Mutating an antibody Fv against a histidine kinase domain protein

The target is a signal transduction histidine kinase dimerisation/phosphoacceptor domain-containing protein.

Target sequence: MTSDNQTEQLNKLVHDARAPLNRISMNAELIKLVLENDMPKEKALDALDKIINNCQQCSESLQKITDSQ

Starting Fv, with heavy chain (HC) and light chain (LC) each numbered sequentially: VH: EVQLVESGGGLVQPGGSLRLSCAASGFEYNLERIHWVRQAPGKGLEWVASISISSGTTSYADSVKGRFTISADTSKNTAYLQMNSLRAEDTAVYYCARLVVEEDEDSDEFDAIIYWGQGTLVTVSS VL: DIQMTQSPSSLSASVGDRVTITCRASQSISWLLAWYQQKPGKAPKLLIYSGSNQSSGVPSRFSGSRSGTDFTLTISSLQPEDFATYYCQQFYSPWTFGQGTKVEIK

In silico complex, binder last:
Amino acid sequence: MTSDNQTEQLNKLVHDARAPLNRISMNAELIKLVLENDMPKEKALDALDKIINNCQQCSESLQKITDSQ
Amino acid sequence: EVQLVESGGGLVQPGGSLRLSCAASGFEYNLERIHWVRQAPGKGLEWVASISISSGTTSYADSVKGRFTISADTSKNTAYLQMNSLRAEDTAVYYCARLVVEEDEDSDEFDAIIYWGQGTLVTVSS
Amino acid sequence: DIQMTQSPSSLSASVGDRVTITCRASQSISWLLAWYQQKPGKAPKLLIYSGSNQSSGVPSRFSGSRSGTDFTLTISSLQPEDFATYYCQQFYSPWTFGQGTKVEIK
């Protein structure tokens, strides 16, 4: 294995961990918008569920980085 | 598609009254906060009032408290601004505005859009 | 009430220029700030919500950032259609707006 292949694999794994992190941040902003605008509580609860699910996805992606060592 | 149409503007003398309407069409909602924002000629934007459709909670700028009353009729998708004791400084284009959130369930992403009406002119002049 | 202090009040720029506009909130508003573009005779158009999120259909040259209570709108390469007035707006409490920044052709 060359160092270029290891670098490409690591970059992909890091990207995969950052994707769910970005979705967590975005859904946290959605909850703020819901509260500020008195939108239906269901929208905030749905966004919170997405945060919880993406936390698990982020954890799984980080485990893949550990496993690649 | 989504349209907000203000109406009820016109010329009124100081101390007079007007009622503005904001009719919404082209989308399905009735639980979002509706805002009124005004812009005096050559000036910036000034928030006036808002109402939550779901809770009925109202809020007013200090400049209009006690003189303006915001209300809504969810069956008509329409919000109203009752303006009493009008003053020359109330002269402005009045916009209604609504925040709409569009969610993408496949990506866990969302977008926010604020729809603005085209405005209705209120002129308070002797 | 939370005051939004926007600067500059006007600026002249050429197509291709990088333009920055700032708003300072009088107290913490977290990320609850929006940026609007308004052209003469038109209603405001949302560009950036929650401090840094582009609204749909907004060109990538528009970006928002925050440092404490200071918020910045950046246009990375000004285009002819970008000559307009820009407003910031907080929605942590009842909405308040900055005074506006008119961006004009040099």
């Amino acid at each position: 294995m060359t160092s270029d292949n290891q670098t490409e694999q690591l970059n992909k794994l890091v990207h995969d961990a950052r994707a769910p992190l970005n979705r967590i941040s975005m859904n946290a902003e959605l909850i703020k918008l819901v509260l500020e605008n008195d939108m239906p509580k269901e929208k905030a609860l749905d966004a919170l569920d997405k945060i919880i699910n993406n936390c698990q996805q982020c954890s799984e992606s980080l485990q893949k980085i550990t496993d690649s060592q | 598609e989504v349209q907000l149409v203000e109406s009820g503007g016109g010329l009124v003398q100081p101390g007079g009254s007007l009622r503005l309407s904001c009719a919404a069409s082209g989308f399905e909602y009735n639980l979002e906060r509706i805002h009124w924002v005004r812009q005096a000629p050559g000036k910036g934007l000034e928030w006036v009032a808002s109402i939550s459709i779901s809770s009925g909670t109202t809020s007013y700028a200090d400049s209009v408290k006690g003189r303006f009353t915001i209300s809504a009729d969810t069956s008509k998708n329409t919000a109203y601004l009752q303006m009493n004791s009008l003053r020359a400084e109330d002269t402005a284009v009045y916009y209604c505005a609504r925040l709409v959130v569009e969610e993408d369930e496949d990506s866990d992403e969302f977008d926010a859009i604020i729809y603005w009406g085209q405005g209705t002119l209120v002129t308070v002049s002797s | 009430d939370i005051q939004m202090t926007q600067s500059p009040s006007s600026l002249s720029a050429s197509v291709g220029d990088r333009v920055t506009i700032t708003c300072r909130a009088s107290q913490s508003i977290s990320w609850l700030l929006a940026w609007y573009q308004q052209k003469p005779g038109k209603a405001p158009k949302l560009l950036i919500y929650s401090g840094s999120n582009q609204s749909s259909g907004v060109p990538s040259r528009f970006s928002g950032s925050r440092s404490g209570t200071d918020f910045t709108l950046t246009i990375s390469s000004l285009q002819p259609e970008d000559f307009a007035t820009y407003y910031c707006q907080q929605f942590y409490s009842p909405w308040t707006f900055g005074q506006g920044t008119k961006v004009e052709i040099k």

All structures and binding outcomes here come from prediction, and none has been measured.

With HC S52A, HC F110Y and LC L32V applied, predicted binding to the target is roughly maintained. HC Y110 lies against target M26, L30 and L33 just as the phenylalanine does. HC A52 largely lets go of target D38, and LC V32 shifts from target K32 to L33. Keeping an aromatic ring on the hydrophobic patch may be why so little changes. The starting design remains the parent sequence.

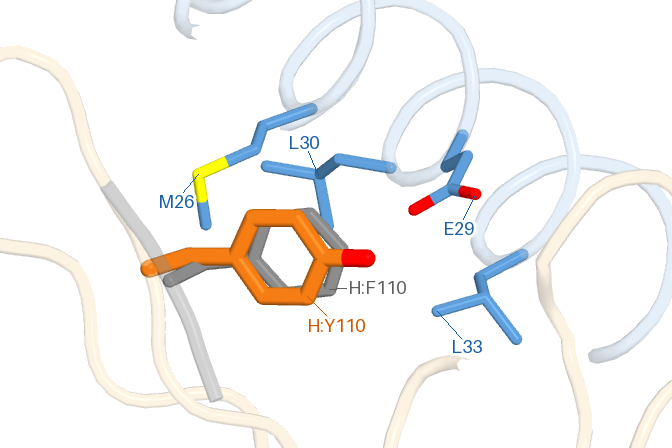
HC F110Y beside target M26, E29, L30 and L33, with the old side chain gray, the new one orange and target residues blue. These views use one predicted model apiece and draw its polar contacts as dashes; the discussion ignores those that don't recur across predictions.

It seems from the models that the design with HC L31Y, HC E32N and LC W31S binds more strongly than the parent sequence. HC L31 has no lasting contact, whereas the larger tyrosine reaches target M39, from which HC position 32 now withdraws. LC W31 only rests against target E29, while serine hydrogen bonds to it, plausibly a better match for a carboxylate. HC S52 and S55 also gain hydrogen bonds to target D38. The credit cannot be divided, and all three mutations enter the parent sequence.

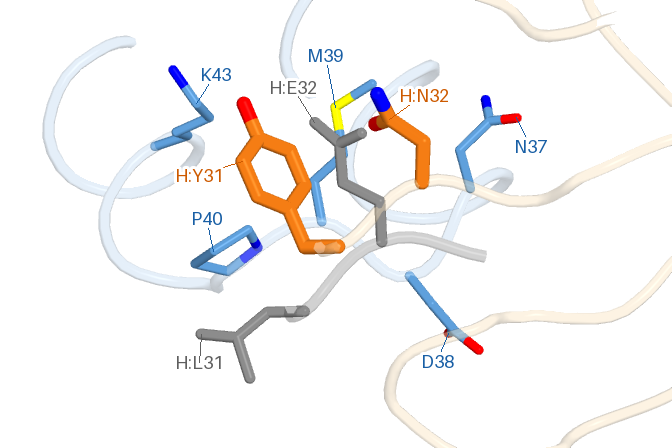
HC E32N and L31Y beside target N37, D38, M39, P40 and K43.

Bearing HC Y31I, R33K, H35Y and E103G, the binder is predicted to bind less strongly. HC I31 loses target M39, HC K33 gives up the salt bridge to target D38, and HC G103 has no side chain to meet target L30, K43 or K50. New hydrogen bonds, including HC K33 to the target E36 backbone and HC Y35 to target N37, apparently do not compensate. The parent sequence stays.

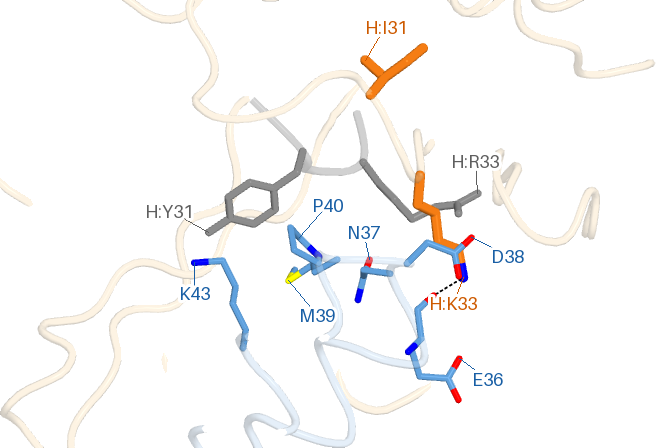
HC R33K and Y31I beside target E36, N37, D38 and M39.

For the design with HC E103T, LC S30G and LC N53S, the modelled interface binds about the same. HC T103 keeps the contact with target L30 and trades salt bridges to target K43 and K50 for a hydrogen bond to K43, while the nearby HC backbone picks up K50. A negative charge therefore looks dispensable here. LC G30 loses its hydrogen bond to target E29, and LC position 53 has no regular partner either way. These mutations are not kept.

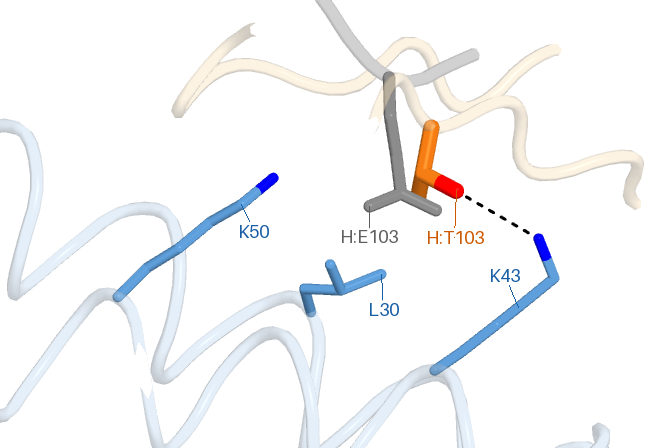
HC E103T beside target L30, K43 and K50.

With HC L99W, LC Y92H and LC P94S applied, binding is expected to be reduced. In the parent sequence, HC L99 lightly brushes target L33, N37 and M39, LC Y92 rests on target K32, and LC P94 grazes target E36. Tryptophan may not fit the space that leucine occupies, but the complex is too uncertain to read new contacts from. The design is dropped.

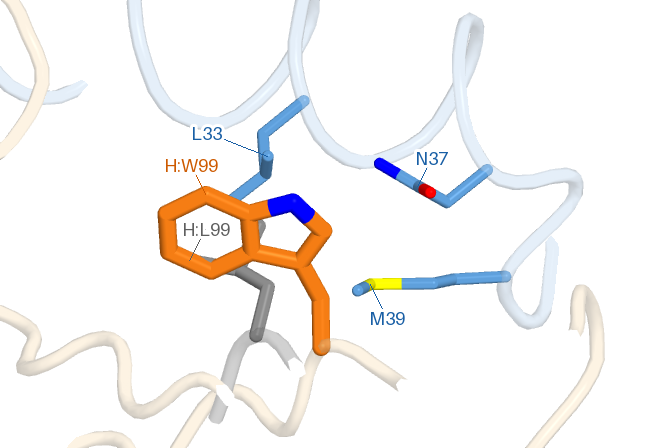
HC L99W beside target L33, N37 and M39.

The design with HC E103V, HC A112K and LC Y92K seems, by prediction, to bind far less strongly than the parent sequence, and is discarded. It has no dependable placement, so only the old contacts offer clues. Valine cannot replace the polar links from HC E103 to target K43 and K50. The new lysines would put charge beside hydrophobic target L33 (HC 112) and positively charged target K32 (LC 92), both plausible mismatches.

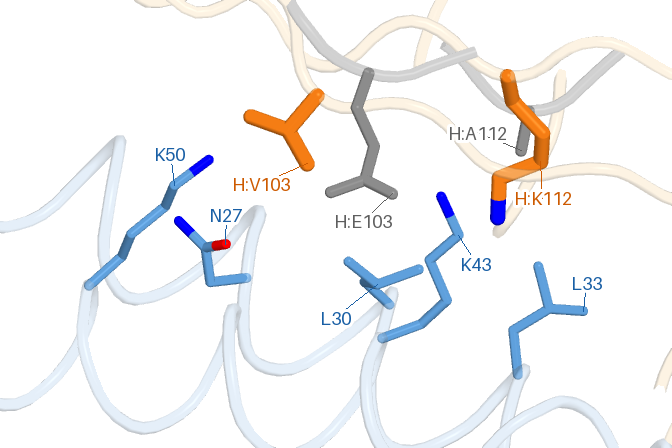
HC E103V and A112K beside target L30, L33, K43 and K50.

Bearing HC Y31N, HC F110I and LC S30P, the binder has much weaker predicted binding, and the parent sequence stands. The mutations remove the HC Y31 ring from target M39, the HC F110 ring from target M26, E29, L30 and L33, and the LC S30 hydroxyl from target E29. Disturbing so much of the site at once could explain the loss, though the model settles on no reliable arrangement.

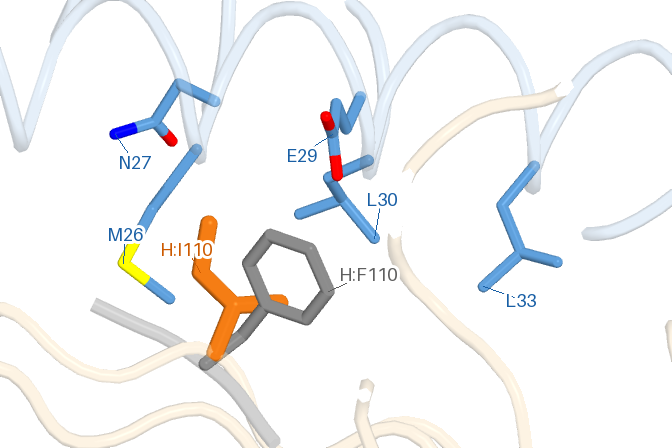
HC F110I beside target M26, E29, L30 and L33.

For the design with HC V101W, E103A, D108S and E109Y, the computed interface binds far worse, so nothing carries forward. In the parent sequence, HC V101 touches target M39, HC E103 pairs with target K43 and K50, HC D108 hydrogen bonds to target N27 and N54, and HC E109 lies on target M26. The new geometry is unresolved. Crowding at HC 101 and lost polar contacts along this CDR-H3 loop are reasonable guesses.

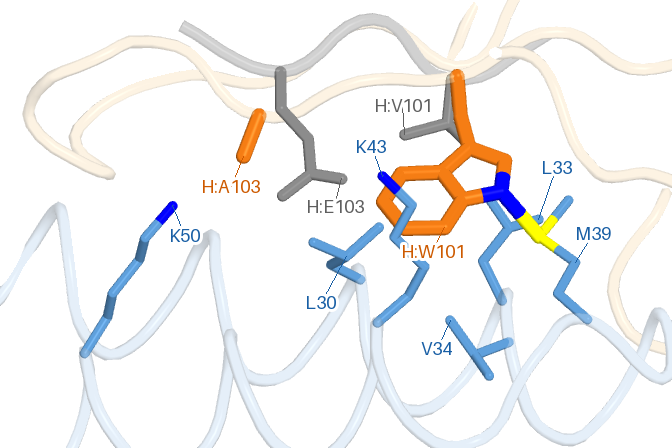
HC V101W and E103A beside target L30, M39, K43 and K50.

With HC Y29L, HC L99M and LC L32H applied, predicted binding is sharply reduced, and the design is set aside. Beforehand, HC Y29 sits against target P40, HC L99 skims target L33, N37 and M39, and LC L32 covers target E29 and L33. Aromatic rings stack well on proline, and histidine is a more polar neighbor for L33, so either change might hurt. No trustworthy complex is available to check this.

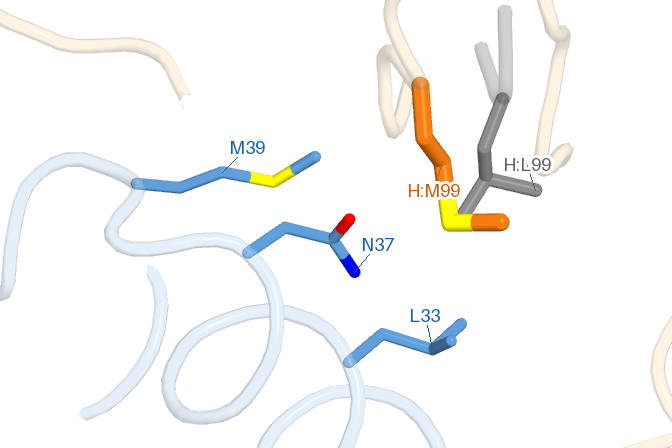
HC L99M beside target L33, N37 and M39.

It seems that the design with HC Y29R, HC E103F, LC S30K and LC Y92Q binds far more weakly in the models, leaving the parent sequence in place. It removes the tyrosines lying on target P40 and K32, the glutamate paired with target K43 and K50, and the serine bonded to target E29. Phenylalanine is probably a poor substitute for that polar pairing, but where this binder sits is unclear.

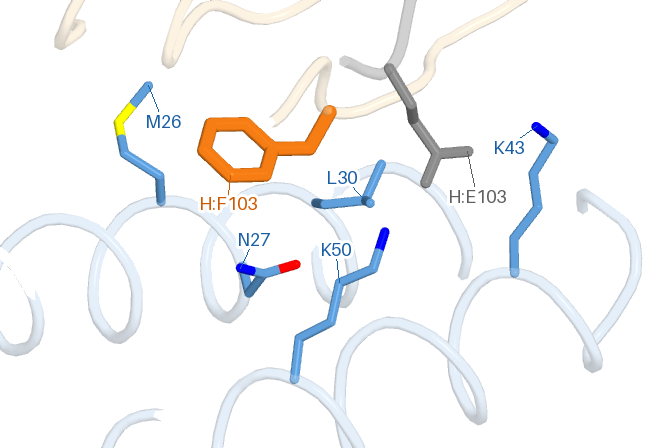
HC E103F beside target L30, K43 and K50.

Bearing HC S52T, LC S30A and LC S93V, the binder is expected to hold the target less strongly. HC T52 preserves the contacts with target D38, although neighboring HC S55 loses its hydrogen bond there. LC A30 still touches target E29 but no longer hydrogen bonds to it, and LC position 93 stays marginal near target E36. The lost polar contacts may contribute, without fully explaining the drop. The mutations are left behind.

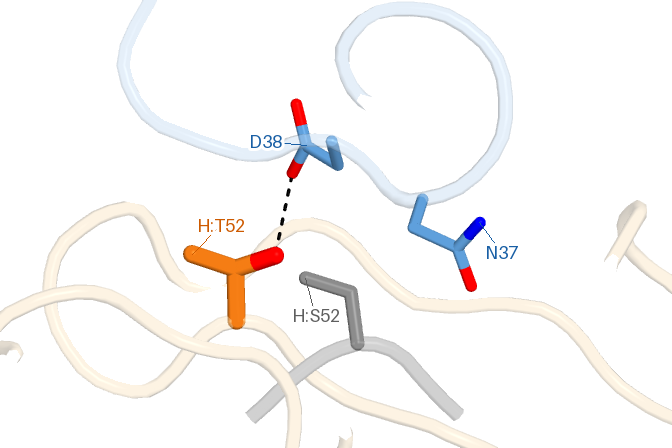
HC S52T beside target N37 and D38.

For the design with HC V101A, HC D108Q and LC F91W, the interface is predicted to bind better. HC A101 keeps target M39 and adds a backbone hydrogen bond to target K43, perhaps because a smaller side chain lets the loop settle. The longer HC Q108 retains the bonds to target N27 and N54 and also reaches R23. LC W91 stays on target L33 and adds a backbone hydrogen bond to target N37. Although HC E103 loses its salt bridge to target K50, this becomes the parent sequence.

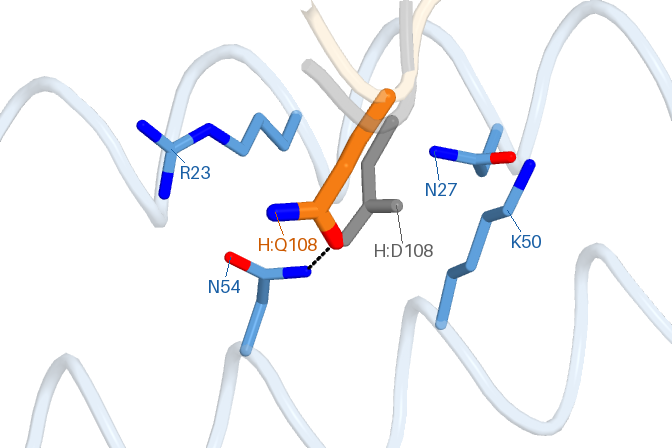
HC D108Q beside target R23, N27, K50 and N54.

With HC Y31H, HC F110Y and LC N53D applied, modelled binding is reduced, and the parent sequence is retained. HC H31 keeps the contact with target P40. HC Y110 gains a hydrogen bond to target E29 but leaves L33. LC position 53, previously just grazing target M26, now puts a negative charge near target E29, and LC S31 loses a hydrogen bond to that residue. Since HC F110Y appears in an earlier neutral design, repulsion is a likelier suspect, though it is not tested alone.

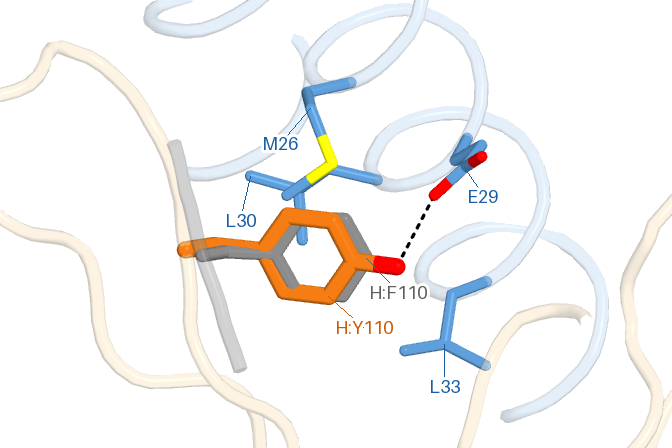
HC F110Y beside target M26, E29, L30 and L33.

The design with HC E103T, D104Y, D111R and A112L appears in the prediction to bind more strongly than the parent sequence, and replaces it. HC A112 hardly reaches target L33, while leucine sits against it, a natural hydrophobic pairing. HC T103 swaps the salt bridge to target K43 for a hydrogen bond, and HC position 104, previously unengaged, makes a backbone hydrogen bond to target K50. HC position 111 has no stable contact before or after. Shedding acidic residues and filling the space by L33 may both matter.

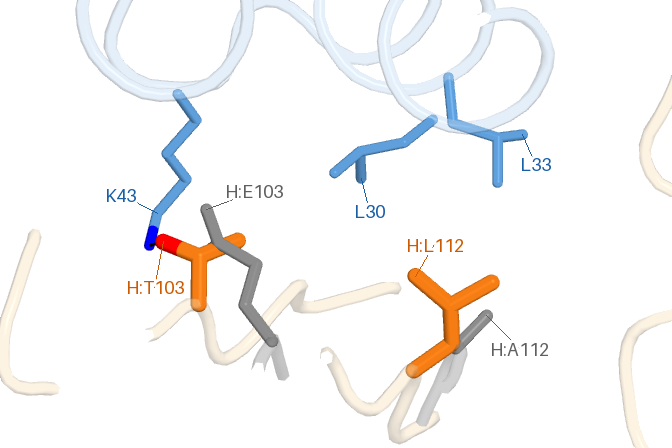
HC E103T and A112L beside target L30, L33 and K43.

Bearing HC A101P, HC T103I and LC Y92F, the binder is computed to bind far less strongly and is not kept. In the parent sequence, HC A101 and T103 both hydrogen bond to target K43, and LC Y92 engages target K32. Proline constrains the backbone and isoleucine has no hydroxyl, so the grip on K43 may fail. The predicted structure is too doubtful to confirm that.

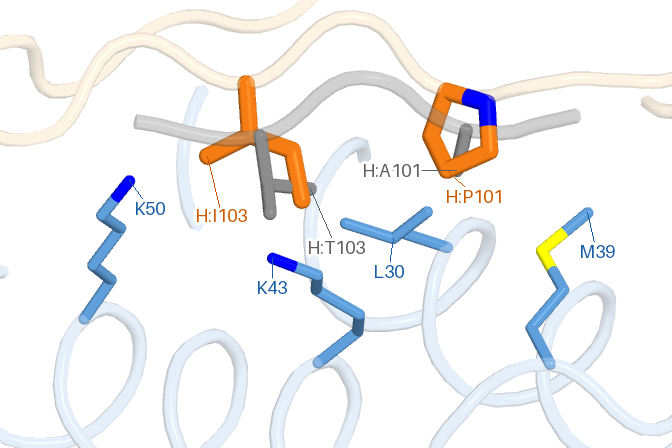
HC A101P and T103I beside target L30, M39, K43 and K50.

For the design with HC S52D, HC L99R and LC W91V, the predicted interface binds much worse, so the parent sequence stays. No convincing complex emerges, but the old contacts suggest reasons. Aspartate would face target D38 with a like charge where serine offers a hydrogen bond. Arginine would bring charge to where leucine nestles among target L33, N37 and M39, and valine would cover less of L33 than tryptophan does.

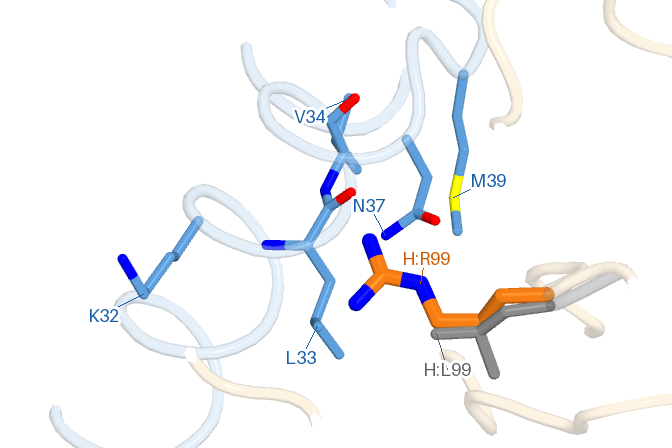
HC L99R, overlaid on the parent sequence's pose, beside target L33, N37 and M39.

With HC Y31H, L99V and A101I applied, expected binding falls steeply, and the design is rejected. All three original side chains touch target M39. Valine and isoleucine branch close to the backbone, so they may distort this cluster despite being hydrophobic. That remains an inference, because the variant cannot be placed with confidence.

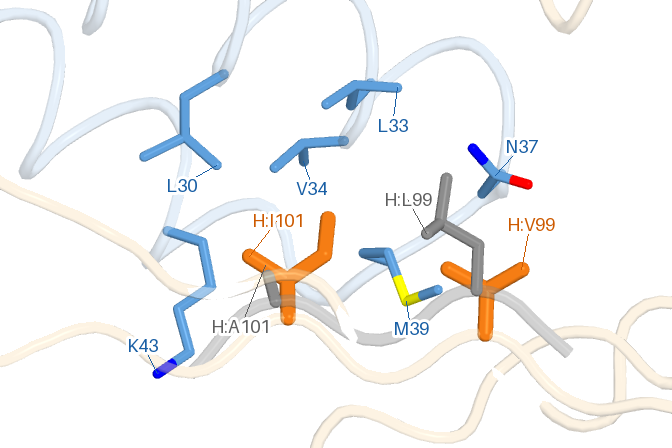
HC A101I and L99V beside target L33, N37, M39 and K43.

It seems that the design with HC Y29H, Y31T and H35Y has far weaker predicted binding than the parent sequence, so it is not adopted. HC Y29 and Y31 together cover target M39, P40 and K43, whereas their replacements only graze P40. HC Y35 keeps histidine's hydrogen bond to target N37, but bonds to target E29, K32 and E36 disappear elsewhere. Losing the tyrosine packing is the likeliest cause.

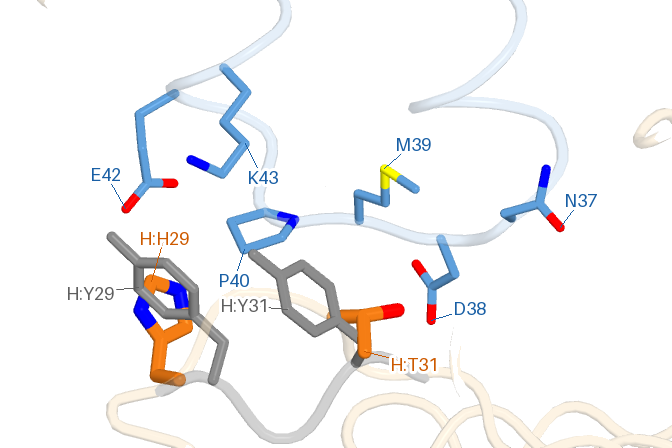
HC Y31T and Y29H beside target M39, P40 and K43.

The best design overall carries HC L31Y, E32N, V101A, E103T, D104Y, D108Q, D111R and A112L, plus LC W31S and F91W. It is predicted to bind far better than the start, with moderate confidence in the modelled interface.

Final sequence: VH: EVQLVESGGGLVQPGGSLRLSCAASGFEYNYNRIHWVRQAPGKGLEWVASISISSGTTSYADSVKGRFTISADTSKNTAYLQMNSLRAEDTAVYYCARLVAETYEDSQEFRLIIYWGQGTLVTVSS VL: DIQMTQSPSSLSASVGDRVTITCRASQSISSLLAWYQQKPGKAPKLLIYSGSNQSSGVPSRFSGSRSGTDFTLTISSLQPEDFATYYCQQWYSPWTFGQGTKVEIK

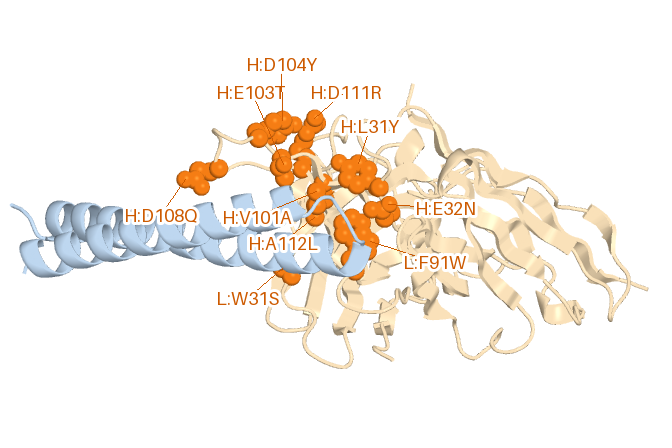
The whole final complex, with the target pale blue, the binder pale orange and side chains that differ from the start as orange spheres.

Because the mutations always come in groups, preferences at single positions are inferred. The predictions favor close hydrophobic cover of target M26, L30 and L33, supplied by an aromatic ring at HC 110, leucines at HC 99, HC 112 and LC 32, and tryptophan at LC 91. Around target M39 and P40, they favor tyrosines at HC 29 and 31 and a small alanine at HC 101.

For the target's charged residues, the predictions favor neutral hydrogen bonding partners: serines at LC 30 and 31 for E29, serines at HC 52 and 54 for D38, and threonine at HC 103 for K43, where glutamate also serves. HC Q108 reaches target R23 and N54, and LC Y92 lies along target K32. The designs that fare worse suggest avoiding acidic side chains near target E29 or D38, positive charge beside target L33, bulk or proline at HC 101, nonpolar residues at HC 103, and replacement of HC L99 or the tyrosines at HC 29, HC 31 and LC 92.